# Shaping a minibinder against a Sphingobium DUF11 protein

The target is a DUF11 domain-containing protein from Sphingobium.

Target sequence: MRIPALAIFTALLPATAQAQPVQWQAQSYVERTVTDVNGNQRRIIKAADRLEPGDRLIFIVRYRNSGSQPVNHFALTNAVSRHVSIDPTVPGMEVSVDGGRSWGTIDRLNVPSGLGGTRPAMAEDVTHVRWLVRAPLRPGDMGQISYRATVR

Starting binder, the first template: MDEIKNKIYKVMVEVLKEAKEEGDIPSEKIQEKLYERFKEKGLLEEAPDYPYDEVIGFIVELQEEDGEEAYEKALKYFEEKVKKSEEEQ

This is the structural model for those sequences.
Amino acid sequence: MRIPALAIFTALLPATAQAQPVQWQAQSYVERTVTDVNGNQRRIIKAADRLEPGDRLIFIVRYRNSGSQPVNHFALTNAVSRHVSIDPTVPGMEVSVDGGRSWGTIDRLNVPSGLGGTRPAMAEDVTHVRWLVRAPLRPGDMGQISYRATVR
Amino acid sequence: MDEIKNKIYKVMVEVLKEAKEEGDIPSEKIQEKLYERFKEKGLLEEAPDYPYDEVIGFIVELQEEDGEEAYEKALKYFEEKVKKSEEEQ
């Protein structure tokens, strides 16, 4: 199985990324709607190789415990390109709007406004995403997480 | 949820076997077959993105690799997933 050559992702390992044996990789795909010969709309999913504003992206994070011991919980963190707006409604996903300094669901976060106050965070403010994987991951176990975004 | 995943994996096996028997089928045609089968099985009603999220990596790789080898790799993977799911019941 070959991984797409132009996977678009940025991995930022925080200082709390333990020397843990969980390896992970993110890949991106684009979803477009086409009309078939019968006039019905279908979705077509392709490797993300050329992006246009408004394209819907799907990010797939695959992870594996490549060590010899079970891992009881771990966090997966990924930086968000400024060229995309994350769909923040994925269950189990926390977001950051301040470079990873604080985390939560988007409805609990605020960003500075231009007038000295704050305003509610929006999808375009998201700088990082993360997931806390709580289930035990035995040696050799794998899993995946997906989330969606829109190209700006 | 395990039962829903099992249905998704079984659909993938069916579609891949059909594609292999029909020869070199473009990824778009495979995705059309998946749509029809997911819809038929009621898998698109409450969470229409979920079946695709489960199999999207393989859908894309079938576009990038030589057809028969890619089909065999994907078929083996999903057949193993179905087998493990049934053993856990």

Every structure and binding effect described here is inferred by computation, not observed in an experiment.

## The binder's first and second helices

The first mutant combines K5I and V13A in helix 1 with I30V in helix 2. The modelled interface deteriorates. None of the original residues holds a steady contact, yet the mutant cannot be placed reliably on the target. Shortening V13 and I30 might loosen the binder's own core, but the contacts offer no explanation.

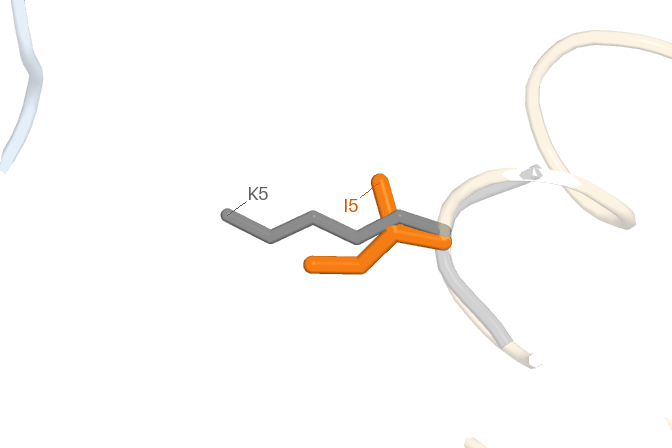
K5I laid onto the template's pose, with the old side chain gray, the new one orange, and no target residue (blue in other close-ups) near enough to draw. Dashes in these pictures mark polar contacts in a single prediction; a bond that most other predictions lack is treated as absent in the text.

E36I replaces an acid in helix 2 with a branched hydrocarbon. The modelled interface improves, and this mutant becomes the template. Neither side chain touches the target consistently, so any benefit is presumably indirect.

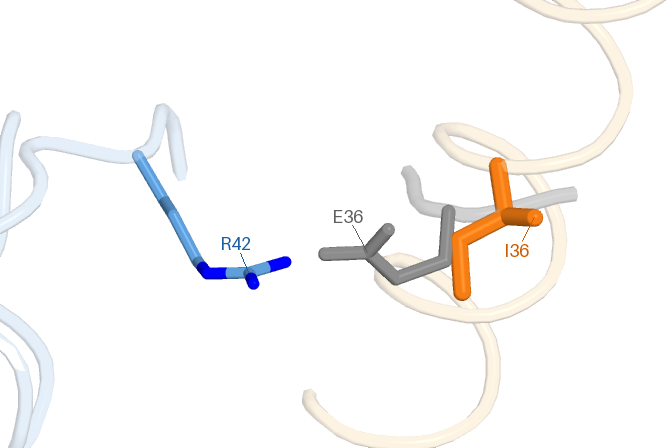
E36I with the target's R42.

With Q31P, also in helix 2, the binder is far less likely to bind, by the model. Its Q31 rests against the target's I45 and hydrogen-bonds to that residue's backbone, whereas the mutant finds no dependable position. Proline cannot supply that bond and tends to bend helices, and either could matter.

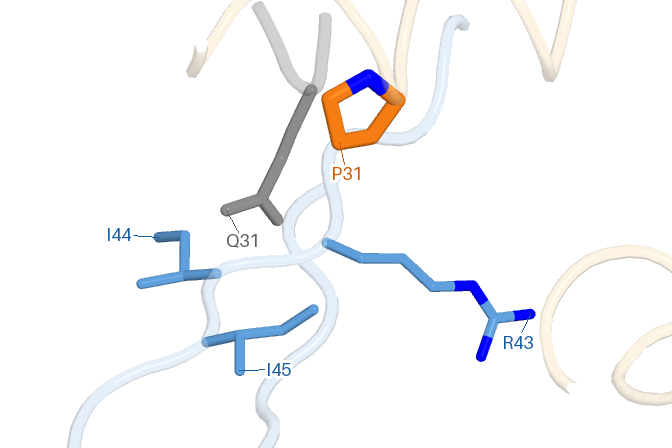
Q31P with the target's R43, I44 and I45.

## Helix 3 and the surrounding bundle

D49N, Y52W and V60F arrive together in helix 3. The modelled interface deteriorates sharply, leaving the binder's placement uncertain. In the template, D49 forms salt bridges with the target's R43, R56 and R148. Binder Y52 lies against target R43 and I45, and binder V60 against target Y29 and A47. The mutant removes a charge suited to those arginines and enlarges both other side chains, so the cause cannot be singled out.

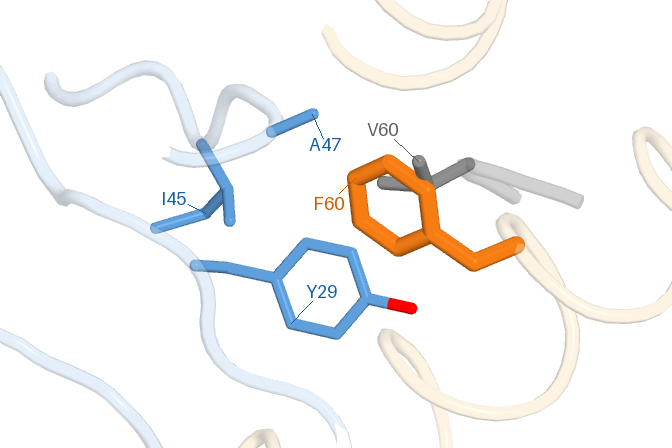
V60F with the target's Y29, I45 and A47.

Further along helix 3 comes E61W. By the model, binding becomes much less likely. The glutamate forms a salt bridge with the target's R62, while the tryptophan mutant has no well-defined pose. A large neutral ring probably makes a poor substitute for that charge pair.

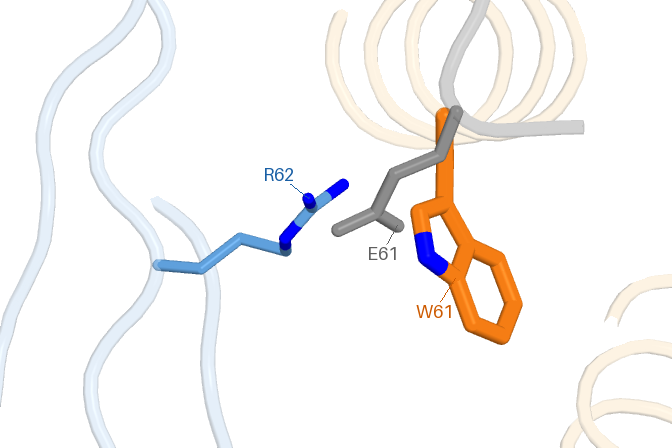
E61W laid onto the template's pose, with the target's R62.

The next mutant carries D2S and M12F in helix 1 and V55S in helix 3. Its modelled interface deteriorates. None of these positions makes steady contact before or after, but the binder's D49 loses its salt bridges to the target's R56 and R148. Changes within the bundle may alter how helix 3 is presented.

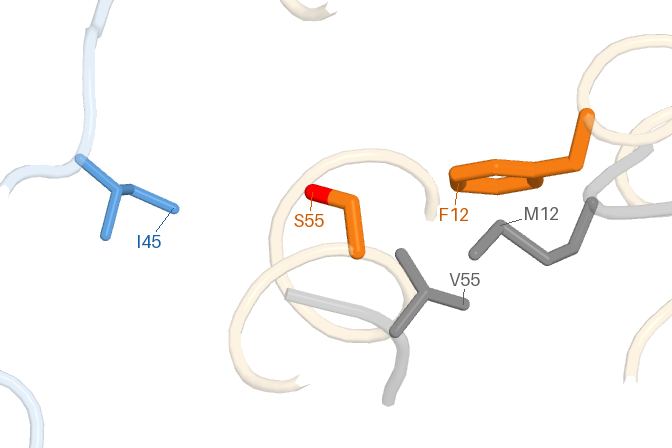
V55S and M12F with the target's I45.

A74L enlarges a side chain in helix 4. The modelled interface holds about level, so the template stays. Position 74 has no lasting contact either way, but the binder shifts. Its Y35 gains contacts with the target's Q41 and R43, while losses include the salt bridge between binder E61 and target R62. These trades may roughly cancel.

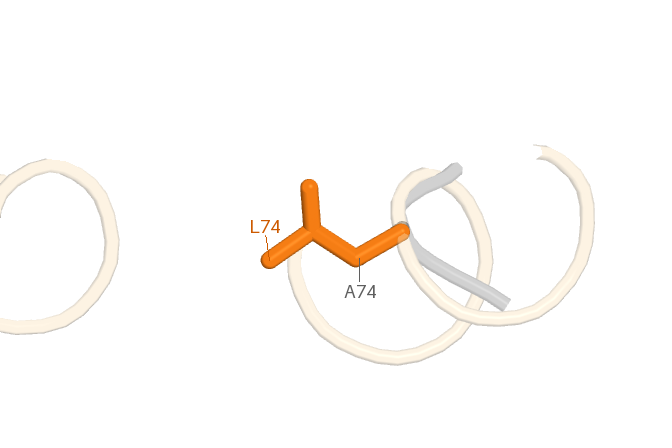
A74L, with the old binder laid onto the new pose and no target residue near enough to draw.

Q31A and I36K in helix 2 are combined with I56L in helix 3. This mutant is far less likely to bind, by the model, and lacks a reliable placement. The binder's Q31 and I56 both meet the target's I45 in the template. Alanine gives up the glutamine's hydrogen bond, leucine reshapes the greasy contact, and lysine displaces the isoleucine adopted earlier. Any of them could contribute.

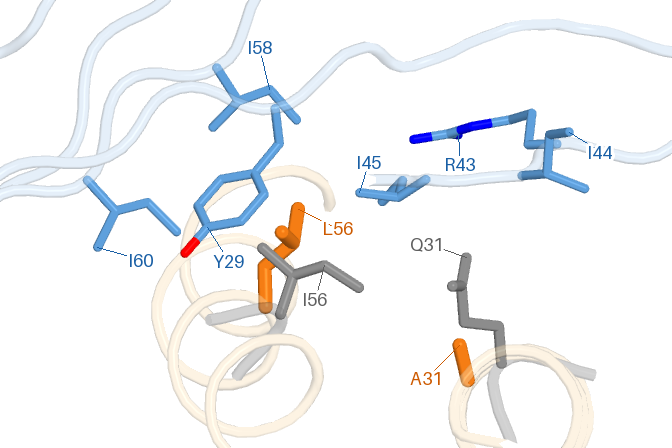
I56L and Q31A with target residues including I45, I58 and I60.

## The target's strand from Q144 to R148

P51I and F58Y in helix 3 come with K73L in helix 4. The modelled interface improves, and all three join the template. Binder F58 only grazes the target's R62 and Q144, whereas Y58 settles against Q144. Positions 51 and 73 make no steady contact here. The binder shifts, gaining hydrogen bonds from its Y52 to the target's R43 backbone and from its E54 to target S146, though its D49 loses the bridge to target R56. Tyrosine may suit the polar surface, or removing proline may steady the helix, but no change is tested alone.

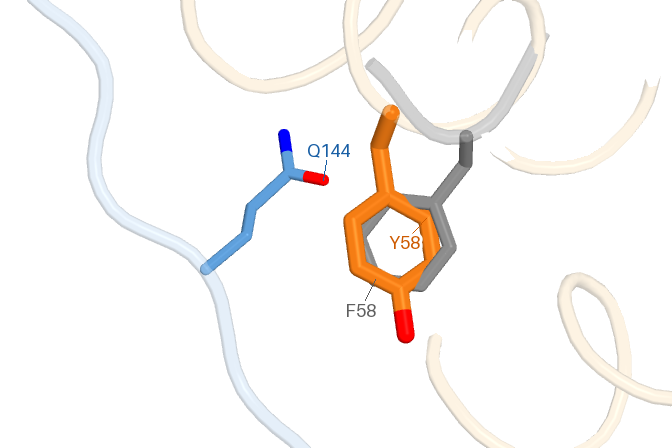
F58Y with the target's Q144, the old binder laid onto the new pose.

Y50R puts a positive charge near the start of helix 3. The modelled interface deteriorates badly, and no clear pose emerges. The tyrosine has no steady contact in this template, so the contacts do not explain the result. One possibility is that arginine is unwelcome beside the binder's D49, which faces target arginines.

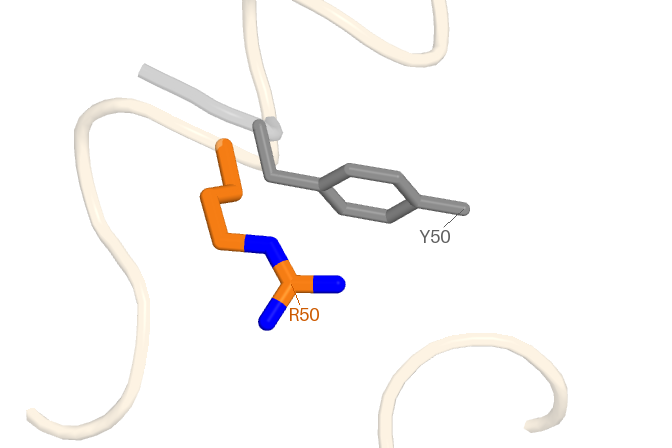
Y50R, with no target residue near enough to draw.

D53V trades an acid in helix 3 for a small hydrophobic side chain. The binder is more likely to bind, by the model, and V53 enters the template. The aspartate formed a salt bridge with the target's R148. Valine instead nestles among target I58, S146, Y147 and R148, while binder D49 regains bridges to target R56 and R148. The recently gained hydrogen bonds from binder Y52 and E54 disappear. This spot seems to reward a snug fit over charge, perhaps because D49 can pair with the arginine instead.

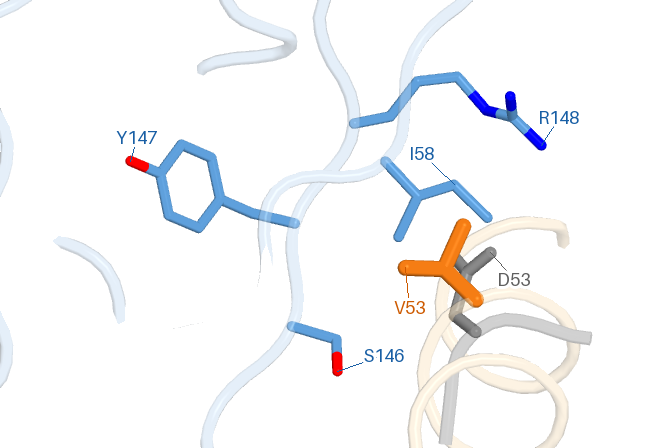
D53V with the target's I58, S146, Y147 and R148.

## Around the target's Y29

V60L adds one carbon late in helix 3. The modelled interface deteriorates greatly. Leucine touches the target's Y29 and I45 just as valine does, but the binder moves. Its D49 loses the bridge to target R56, and its V53 loses touch with target Y147. The longer side chain probably levers the helix out of its seat.

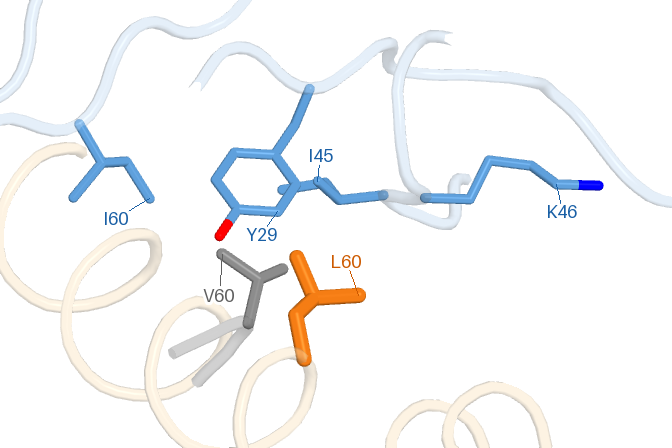
V60L with the target's Y29, I45, K46 and I60.

E64R reverses a charge in the loop after helix 3. By the model, binding is about as likely as before, and the template keeps E64. The glutamate only brushes the target's Y29, while arginine hydrogen-bonds to target Q25 and leans on Q27. Binder E61, however, loses its close fit against target R62. New contacts do not necessarily bring a net gain.

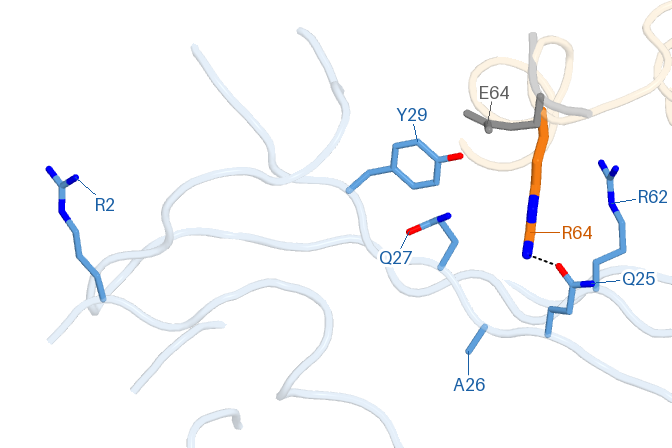
E64R with target residues including Q25, Q27, Y29 and R62.

V60F is now tried alone. Binding is much less likely, by the model. The ring keeps valine's contact with the target's Y29 but exchanges I45 for K46 and A47. As with leucine, binder D49 parts from target R56 and binder V53 from target Y147. Both results suggest that position 60 has little spare room.

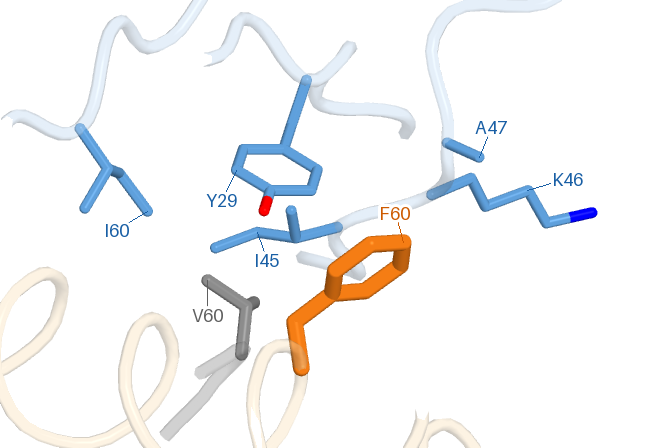
V60F with the target's Y29, I45, K46, A47 and I60.

V53D and E61Q in helix 3 are joined by Y71L in helix 4. The modelled interface deteriorates steeply. Aspartate recovers its salt bridge with the target's R148 but gives up valine's close fit, and as the binder shifts, its D49 loses the bridges to target R56 and R148. Binder Q61 still lies against target Y29, I60 and R62, without glutamate's hydrogen bond to Y29. Position 71 makes no steady contact. Undoing D53V plausibly contributes, though the other changes may too.

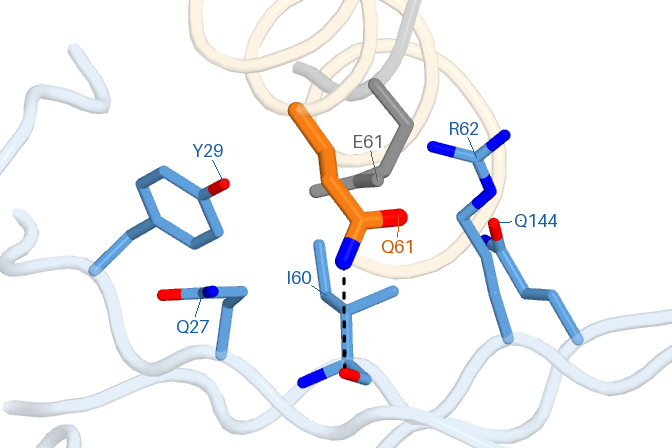
E61Q with target residues including Y29, I60 and R62.

## The whole interface

The best design carries E36I, P51I, D53V, F58Y and K73L. Its interface is confidently predicted, and by the model it is far more likely to bind than the starting design.

Final binder: MDEIKNKIYKVMVEVLKEAKEEGDIPSEKIQEKLYIRFKEKGLLEEAPDYIYVEVIGYIVELQEEDGEEAYELALKYFEEKVKKSEEEQ

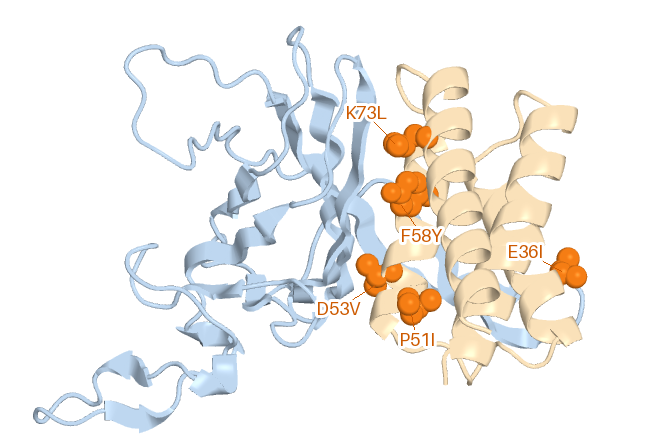
The final complex, with the target pale blue, the binder pale orange and side chains that differ from the start as orange spheres.

The predictions favor a binder that lays helix 3 across the target's strands, with an acid at position 49 facing target R43, R56 and R148. They favor a small hydrophobic residue at 53, against target I58 and S146 to R148, and compact valine at 60, against target Y29 and I45. Glutamate at 61 suits target Y29 and R62, while glutamine at 31 supplies a hydrogen bond to the target's I45 backbone.

Other supporting residues were never changed alone. Binder Y52 meets target R43, I56 covers target I45 and I58, and Y58 rests on target Q144. From helix 4, binder E69 pairs with target R64, and L73 reaches target M142 in the final model.

The predictions argue against proline at 31, aspartate at 53, leucine or phenylalanine at 60, and tryptophan at 61. They also disfavor arginine at 50, where the binder's tyrosine ends up against the target's V90 and P91. Above all, they favor side chains that fit closely without pushing helix 3 out of place.